# Fitting an antibody to an acidic loop

A loop rich in carboxylates and glycines poses an awkward chemical problem: the charged groups are costly to pull out of water, and the glycines offer only backbone to hold. Such a loop lies at the center of this site on 60S ribosomal protein L41 from Ochrophyta.

Target sequence: MQIFVGSNAYEVDPSTSVEALKLQIENAEFVPAHQICLMNGADELEEGTLETNGVEGDDALEMRMAVTSGMRKKWKKKRMRRLRRKRRKMRQRAR

Starting antibody Fv: VH: QVQLVQSGAEVKKPGASVKVSCKAFGYTFTYYSIHWVRQAPGQGLEWVGWIRPYNGKTNYAQKFQGRVTMTRDTSISTAYMELSRLRSDDTAVYYCARKGGPGQPLGIWGQGTMVTVSS VL: DIQMTQSPSSVSASVGDRVTIACRASESIYNYLNWYQQRPGKAPQLLIYAADNLESGVPSRFSGSGSGTDFTLTINSLQPEDFATYYCQQYYSGKPTFGGGTKLEIK

Co-folded model of the target and the binder:
Amino acid sequence: MQIFVGSNAYEVDPSTSVEALKLQIENAEFVPAHQICLMNGADELEEGTLETNGVEGDDALEMRMAVTSGMRKKWKKKRMRRLRRKRRKMRQRAR
Amino acid sequence: QVQLVQSGAEVKKPGASVKVSCKAFGYTFTYYSIHWVRQAPGQGLEWVGWIRPYNGKTNYAQKFQGRVTMTRDTSISTAYMELSRLRSDDTAVYYCARKGGPGQPLGIWGQGTMVTVSS
Amino acid sequence: DIQMTQSPSSVSASVGDRVTIACRASESIYNYLNWYQQRPGKAPQLLIYAADNLESGVPSRFSGSGSGTDFTLTINSLQPEDFATYYCQQYYSGKPTFGGGTKLEIK
């Protein structure tokens, strides 16, 4: 199914995880996945699948960039290490 | 072409139940919620609830909680709404509807099913 | 649930007139508001989505405005086919709700 993040279309499935969608956005728009907050109206998509968060075909999501709290900083730091490794691998493939 | 086709008119007595069907055509049935909206003669539109065909999850308006049951059969791309313990003020046209596009949660409508509850 | 209040409940007007219909939400719904037109005996049809965006094929004489709690539908230079009932509807919550409707009649 097609959904929208801002003005950009993404091909996804109801079973696509929120994390997997954030990784698709990272690869396409070159933003850190763990800093992405996805909003469907008033609701933030935090975990689970697009379906468990009530996302359907033709939905338009808003992307925001998050600032981490103290406990969330520890979680974000762990993901930043993974993201830096992934970016290194992408640069190696591009060369 | 995307289309929703509903079952025919029903006449029921008070206390009975009615089950209205809504068959989907021209799209992947599991990708979009089906909403049910009713309209009593000469009255406005009233949202009854929705069902998500992908997993069968439902959300009902408070007024209908405990009397309405929404189901689906994904093998025939059909949604159902059952209303129990009917009373005369349940007489209405019942519509099924689907999202028409981004920001358009009720853009595609079925033709409506008249349900008459005669005392 | 979010309550939607429409005014007026009915209006009489002539072809060529300008008509404005108001809709108010019981709490902020930002721009998550649709307008529908319903002809007698027909299903509702979407006219305007996200407060001010015309649906494909809708004449430019229709316009929507507003955000937050107060919204308007305006029809400039009424045509004979515009005599119908109009509904606003919020979709900010997971439980959409409709206004009570505005019946537009020939004077």

Numbering runs sequentially along each chain, and antibody residues are labelled heavy or light. Every structure and every effect on binding here comes from computation, not experiment. Each variant is compared with the parent sequence, the best design up to that point.

## 1. Light Lys95→Arg

Problem: What does exchanging one positive side chain for another do in CDR-L3?

Solution: Light Lys95→Arg is predicted to be neutral and is not kept. Lysine has no stable target contact, and arginine only grazes target Gln92 in a shifted pose.

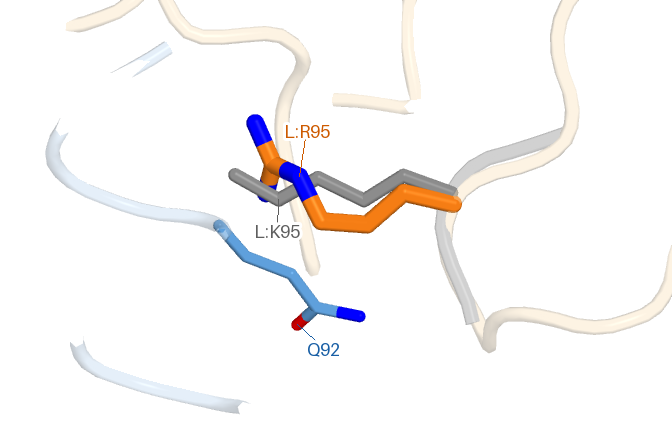
Light Lys95→Arg near target Gln92, overlaid on the new pose, with the old side chain gray, the new one orange and the target blue. Here and below, any dashes link polar atoms that lie close in one sampled model; the discussion ignores those that don't recur across predictions.

## 2. Heavy Arg52→Lys

Problem: How does the reverse exchange fare in CDR-H2?

Solution: Heavy Arg52→Lys ranks worse, so arginine stays. Arginine rests against target Gly54, whereas the lysine variant cannot be placed reliably. Positive charge alone seems insufficient; the flat guanidinium group may matter.

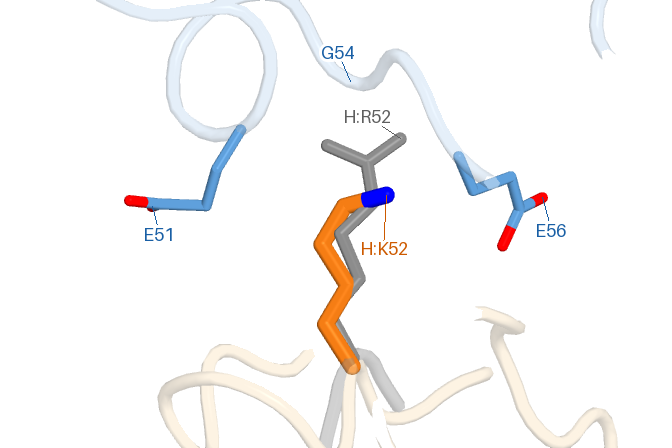
Heavy Arg52→Lys with target Glu51, Gly54 and Glu56.

## 3. Heavy Tyr32→Leu

Problem: What happens when a CDR-H1 ring becomes aliphatic?

Solution: Heavy Tyr32→Leu is predicted to be deleterious and is dropped. Tyrosine lies against target Gly57 and Asp58 and hydrogen-bonds to the latter. Leucine cannot make that bond, but its pose is too uncertain to establish the cause.

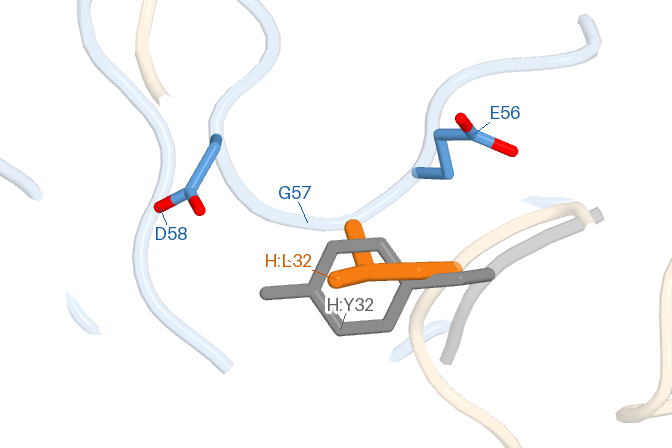
Heavy Tyr32→Leu with target Glu56, Gly57 and Asp58.

## 4. Light Gly94→Lys

Problem: What does a long, positive side chain do in place of a CDR-L3 glycine?

Solution: Light Gly94→Lys ranks better and enters the parent sequence. Glycine has no consistent contact, while lysine brushes target Asp43 and Asn53. The pose shifts, and heavy Arg52 now meets target Glu51. Either charge attraction or the repositioning could contribute.

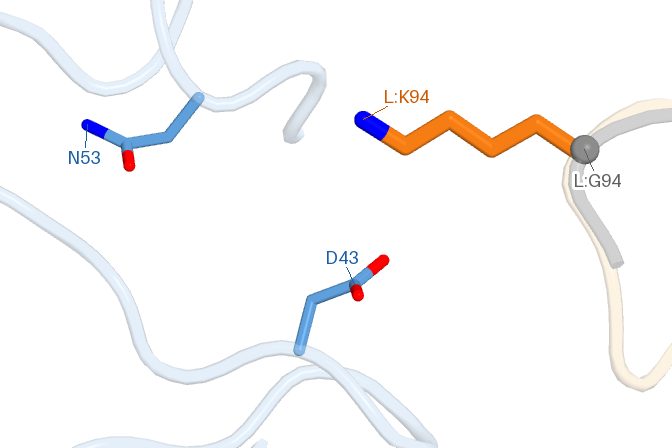
Light Gly94→Lys near target Asp43 and Asn53, overlaid on the new pose.

## 5. Heavy Tyr32→Gly

Problem: What if this CDR-H1 position has no side chain?

Solution: Heavy Tyr32→Gly ranks far worse and is discarded. No dependable pose emerges. Glycine has nothing to replace the ring's contacts with target Gly57 and Asp58, and it may also loosen the antibody loop.

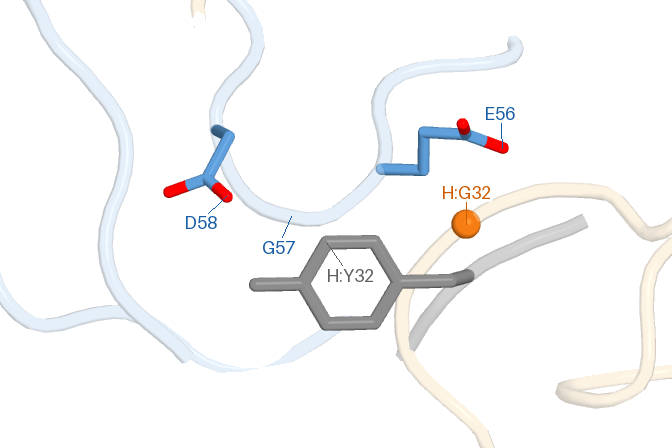
Heavy Tyr32→Gly, overlaid on the parent's pose, with target Glu56, Gly57 and Asp58.

## 6. Heavy Tyr32→Ile

Problem: How does a β-branched residue fare at the same position?

Solution: Heavy Tyr32→Ile ranks about level with the parent sequence, which keeps tyrosine. Isoleucine still touches target Gly57 but loses target Asp58, which gains a backbone-to-backbone hydrogen bond with heavy Gly103. Heavy Arg52 leaves target Glu51.

The new bond may compensate. Since leucine fares worse, albeit in an earlier parent, shape probably matters as well as bulk.

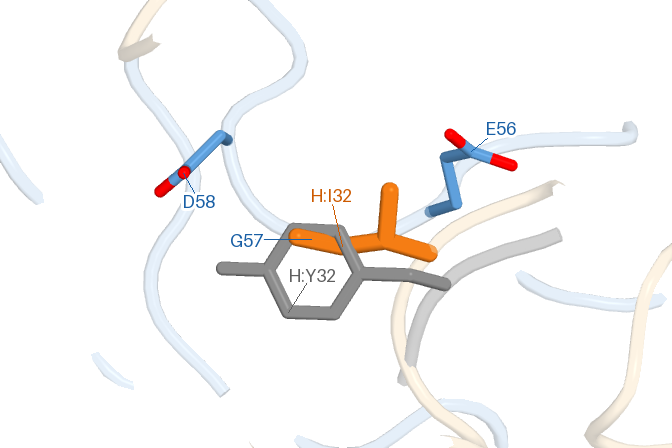
Heavy Tyr32→Ile with target Glu56, Gly57 and Asp58.

## 7. Heavy Leu106→Gly

Problem: What follows from removing a hydrophobic side chain in CDR-H3?

Solution: Predicted to be beneficial, heavy Leu106→Gly is carried forward. Neither residue steadily contacts the target. The pose changes, bringing light Asn31 against target Arg88, while heavy Arg52 loses target Glu51 and heavy Lys99 loses its packing and salt bridge with target Glu56. These contacts do not readily explain the gain.

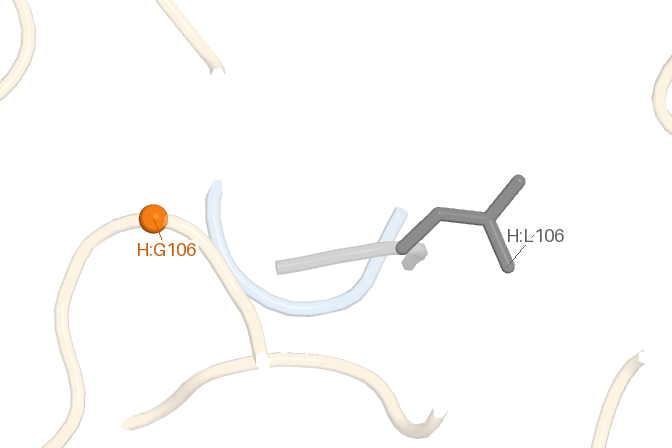
Heavy Leu106→Gly, overlaid on the new pose, with no target residue close enough to show.

## 8. Heavy Tyr54→Asn

Problem: How does a small amide compare with a ring in CDR-H2?

Solution: Heavy Tyr54→Asn ranks far worse, and tyrosine remains. The ring packs against target Pro14 and Glu51, but asparagine reaches only Glu51. Light Asn31 also loses target Arg88. Aromatic faces pair well with proline, so the missing Pro14 contact is a plausible cause.

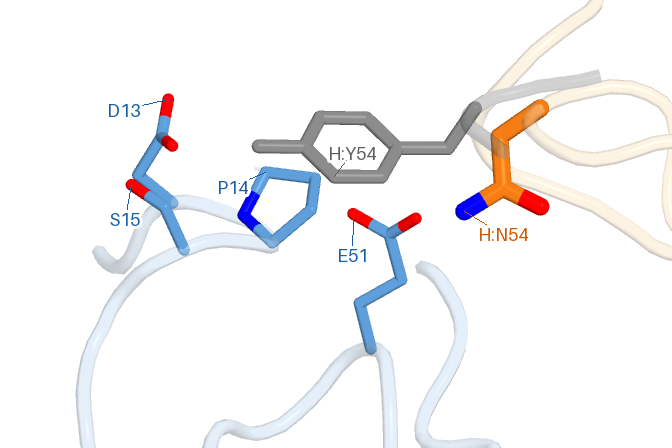
Heavy Tyr54→Asn with target Asp13, Pro14, Ser15 and Glu51.

## 9. Light Ser93→Gly

Problem: What does trimming a CDR-L3 serine do?

Solution: Light Ser93→Gly ranks worse and is set aside. Neither residue holds a target contact, though light Asn31 separates from target Arg88. The effect appears indirect, perhaps through added loop flexibility.

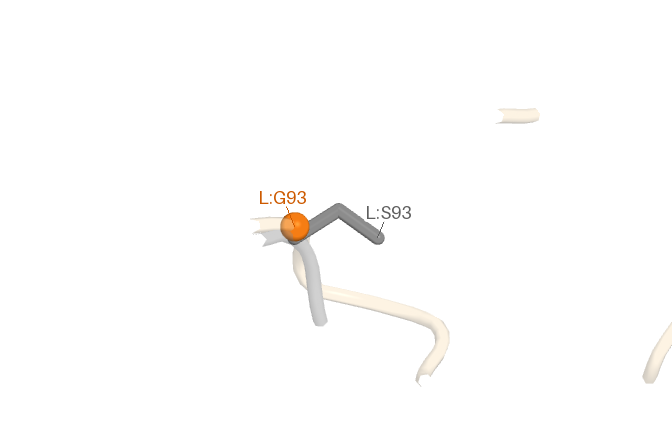
Light Ser93→Gly, overlaid on the new pose, with no target residue close enough to show.

## 10. Heavy Asn55→Ser

Problem: What if a CDR-H2 amide gives way to a hydroxyl?

Solution: Heavy Asn55→Ser ranks better and joins the parent sequence. Both residues touch and hydrogen-bond to target Glu51. Elsewhere, heavy Arg52 regains packing with target Glu51, and heavy Lys99 with target Glu56, while light Tyr49 loses target Gln92. The shorter serine may preserve the bond while letting its neighbors settle closer.

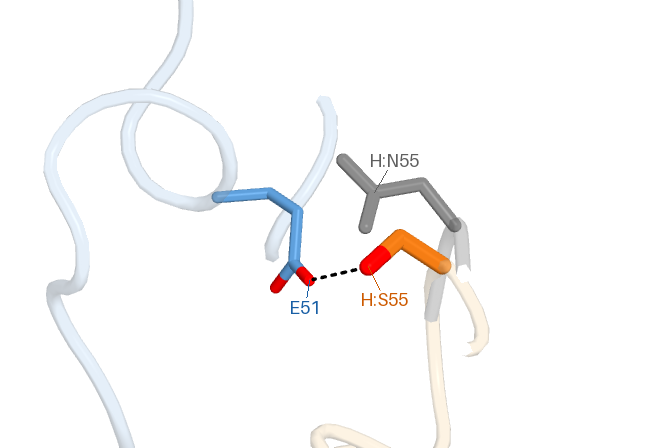
Heavy Asn55→Ser with target Glu51.

## 11. Heavy Lys99→Tyr

Problem: What comes of trading a CDR-H3 charge for a ring?

Solution: Heavy Lys99→Tyr is predicted to be strongly deleterious and is rejected. Lysine lies along target Glu56, hydrogen-bonds to the Gly57 backbone and forms a salt bridge with Asp59. The tyrosine variant has no reliable pose, suggesting that a bulky neutral ring is a poor substitute among these acids.

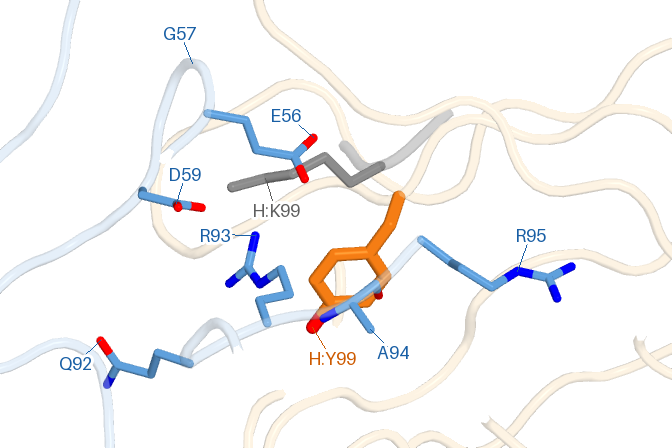
Heavy Lys99→Tyr, overlaid on the parent's pose, with target Glu56, Gly57, Asp59 and Gln92 through Arg95.

## 12. Light Tyr91→Glu

Problem: How does an acid fare in place of a CDR-L3 tyrosine?

Solution: Light Tyr91→Glu leaves the ranking essentially unchanged and is not adopted. Tyrosine only skims target Gln92, and glutamate finds no lasting partner. The pose shifts, with light Tyr32 settling against target Ala42. There seems to be little contact to lose here.

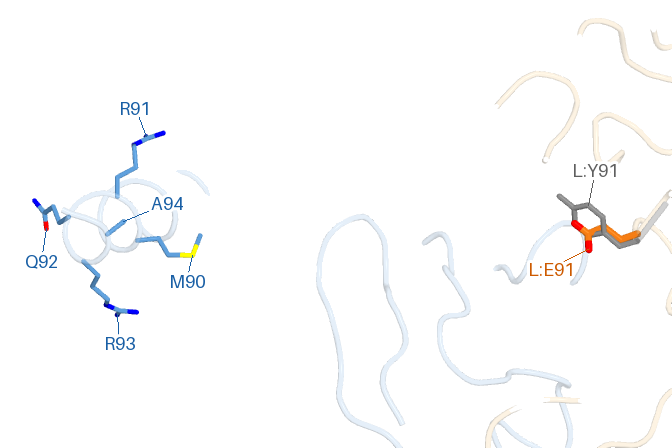
Light Tyr91→Glu with target Met90 through Ala94.

## 13. Heavy Gly100→Glu

Problem: What does the same acid do in CDR-H3?

Solution: Heavy Gly100→Glu ranks worse, so glycine stays. A faint contact with target Arg93 disappears as the pose moves, and glutamate gains no stable replacement. Its bulk, or its charge near an acidic site, could be responsible.

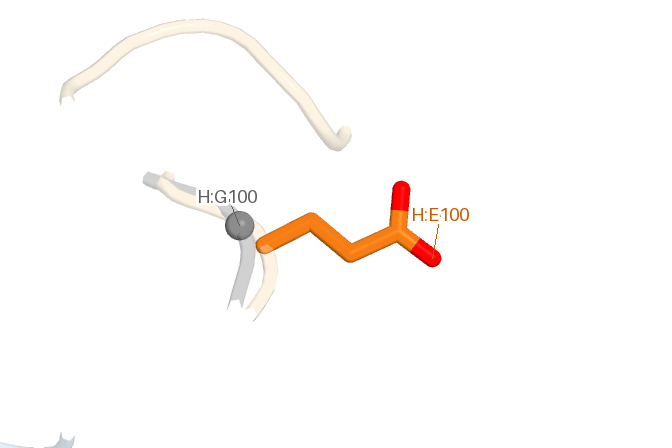
Heavy Gly100→Glu, with no target residue close enough to show.

## 14. Heavy Gly101→Arg

Problem: What about a positive charge at the next glycine?

Solution: Heavy Gly101→Arg is predicted to be deleterious and is left out. The pose shifts, yet arginine, like glycine, merely grazes target Asp58. No salt bridge appears, and the loop may need glycine's small size or backbone freedom.

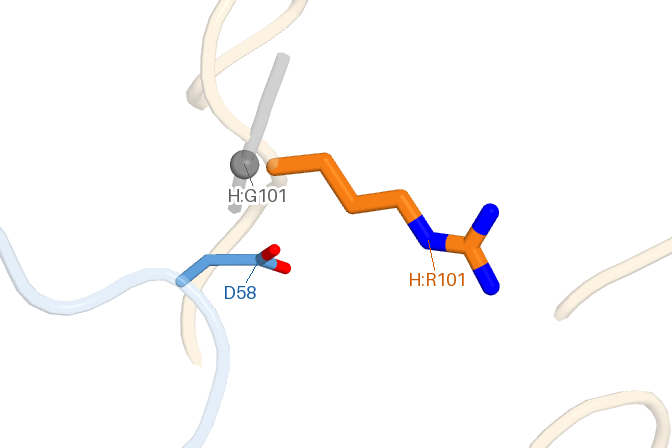
Heavy Gly101→Arg with target Asp58.

## 15. Heavy Tyr31→Glu

Problem: What happens when a CDR-H1 ring becomes a carboxylate?

Solution: Heavy Tyr31→Glu ranks far worse and is not retained. Glutamate keeps the contact with target Met1 and the backbone hydrogen bond with Gly57, but loses Pro14. In the shifted pose, heavy Lys99 gains a hydrogen bond to the target Asp58 backbone. Lost proline packing, and possibly charge repulsion, seems to outweigh that addition.

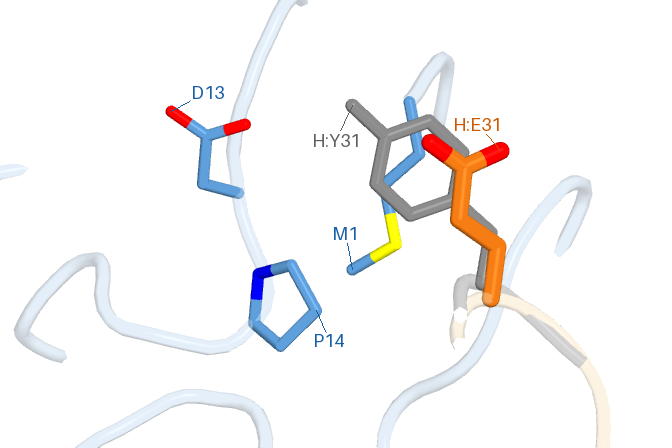
Heavy Tyr31→Glu with target Met1, Asp13 and Pro14.

## What this target wants

The best design carries light Gly94→Lys, heavy Leu106→Gly and heavy Asn55→Ser. It ranks far better than the start, and its interface is predicted with confidence.

Final sequence: VH: QVQLVQSGAEVKKPGASVKVSCKAFGYTFTYYSIHWVRQAPGQGLEWVGWIRPYSGKTNYAQKFQGRVTMTRDTSISTAYMELSRLRSDDTAVYYCARKGGPGQPGGIWGQGTMVTVSS VL: DIQMTQSPSSVSASVGDRVTIACRASESIYNYLNWYQQRPGKAPQLLIYAADNLESGVPSRFSGSGSGTDFTLTINSLQPEDFATYYCQQYYSKKPTFGGGTKLEIK

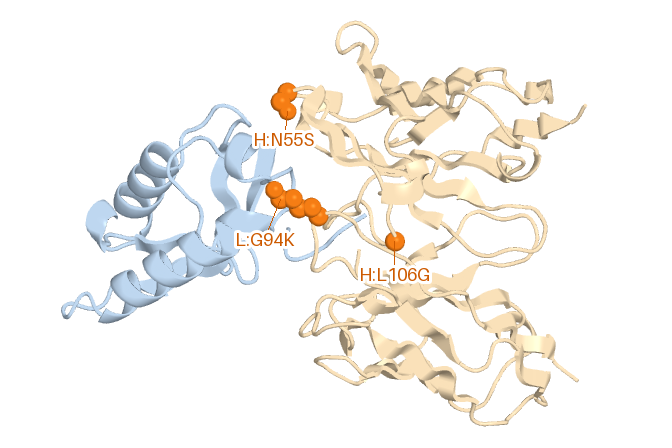
The final complex, with the target pale blue, the antibody pale orange and side chains that differ from the start as orange spheres.

The predictions favor an interface carried mainly by the heavy chain. Tyrosines at heavy 31 and 54 cover target Pro14, and another at heavy 32 meets target Gly57 and Asp58, although isoleucine is tolerated there.

The target's acids are best met by well-placed cations and hydroxyls. In the final model, heavy Arg52 forms a salt bridge with target Glu51 and hydrogen-bonds to the backbone of Gly54 and Val55, while heavy Lys99 pairs with target Asp59. Heavy Ser55 and the untested heavy Ser33 hydrogen-bond to target Glu51 and Glu56, respectively.

Around this core, the predictions favor serine at light 93, lysine at light 94 and glycine at heavy 100, 101 and 106. They argue against replacing the rings over target Pro14 with smaller polar groups, putting glycine or leucine at heavy 32, trading heavy Lys99 for a ring, or assuming that any positive residue will suit an acidic surface.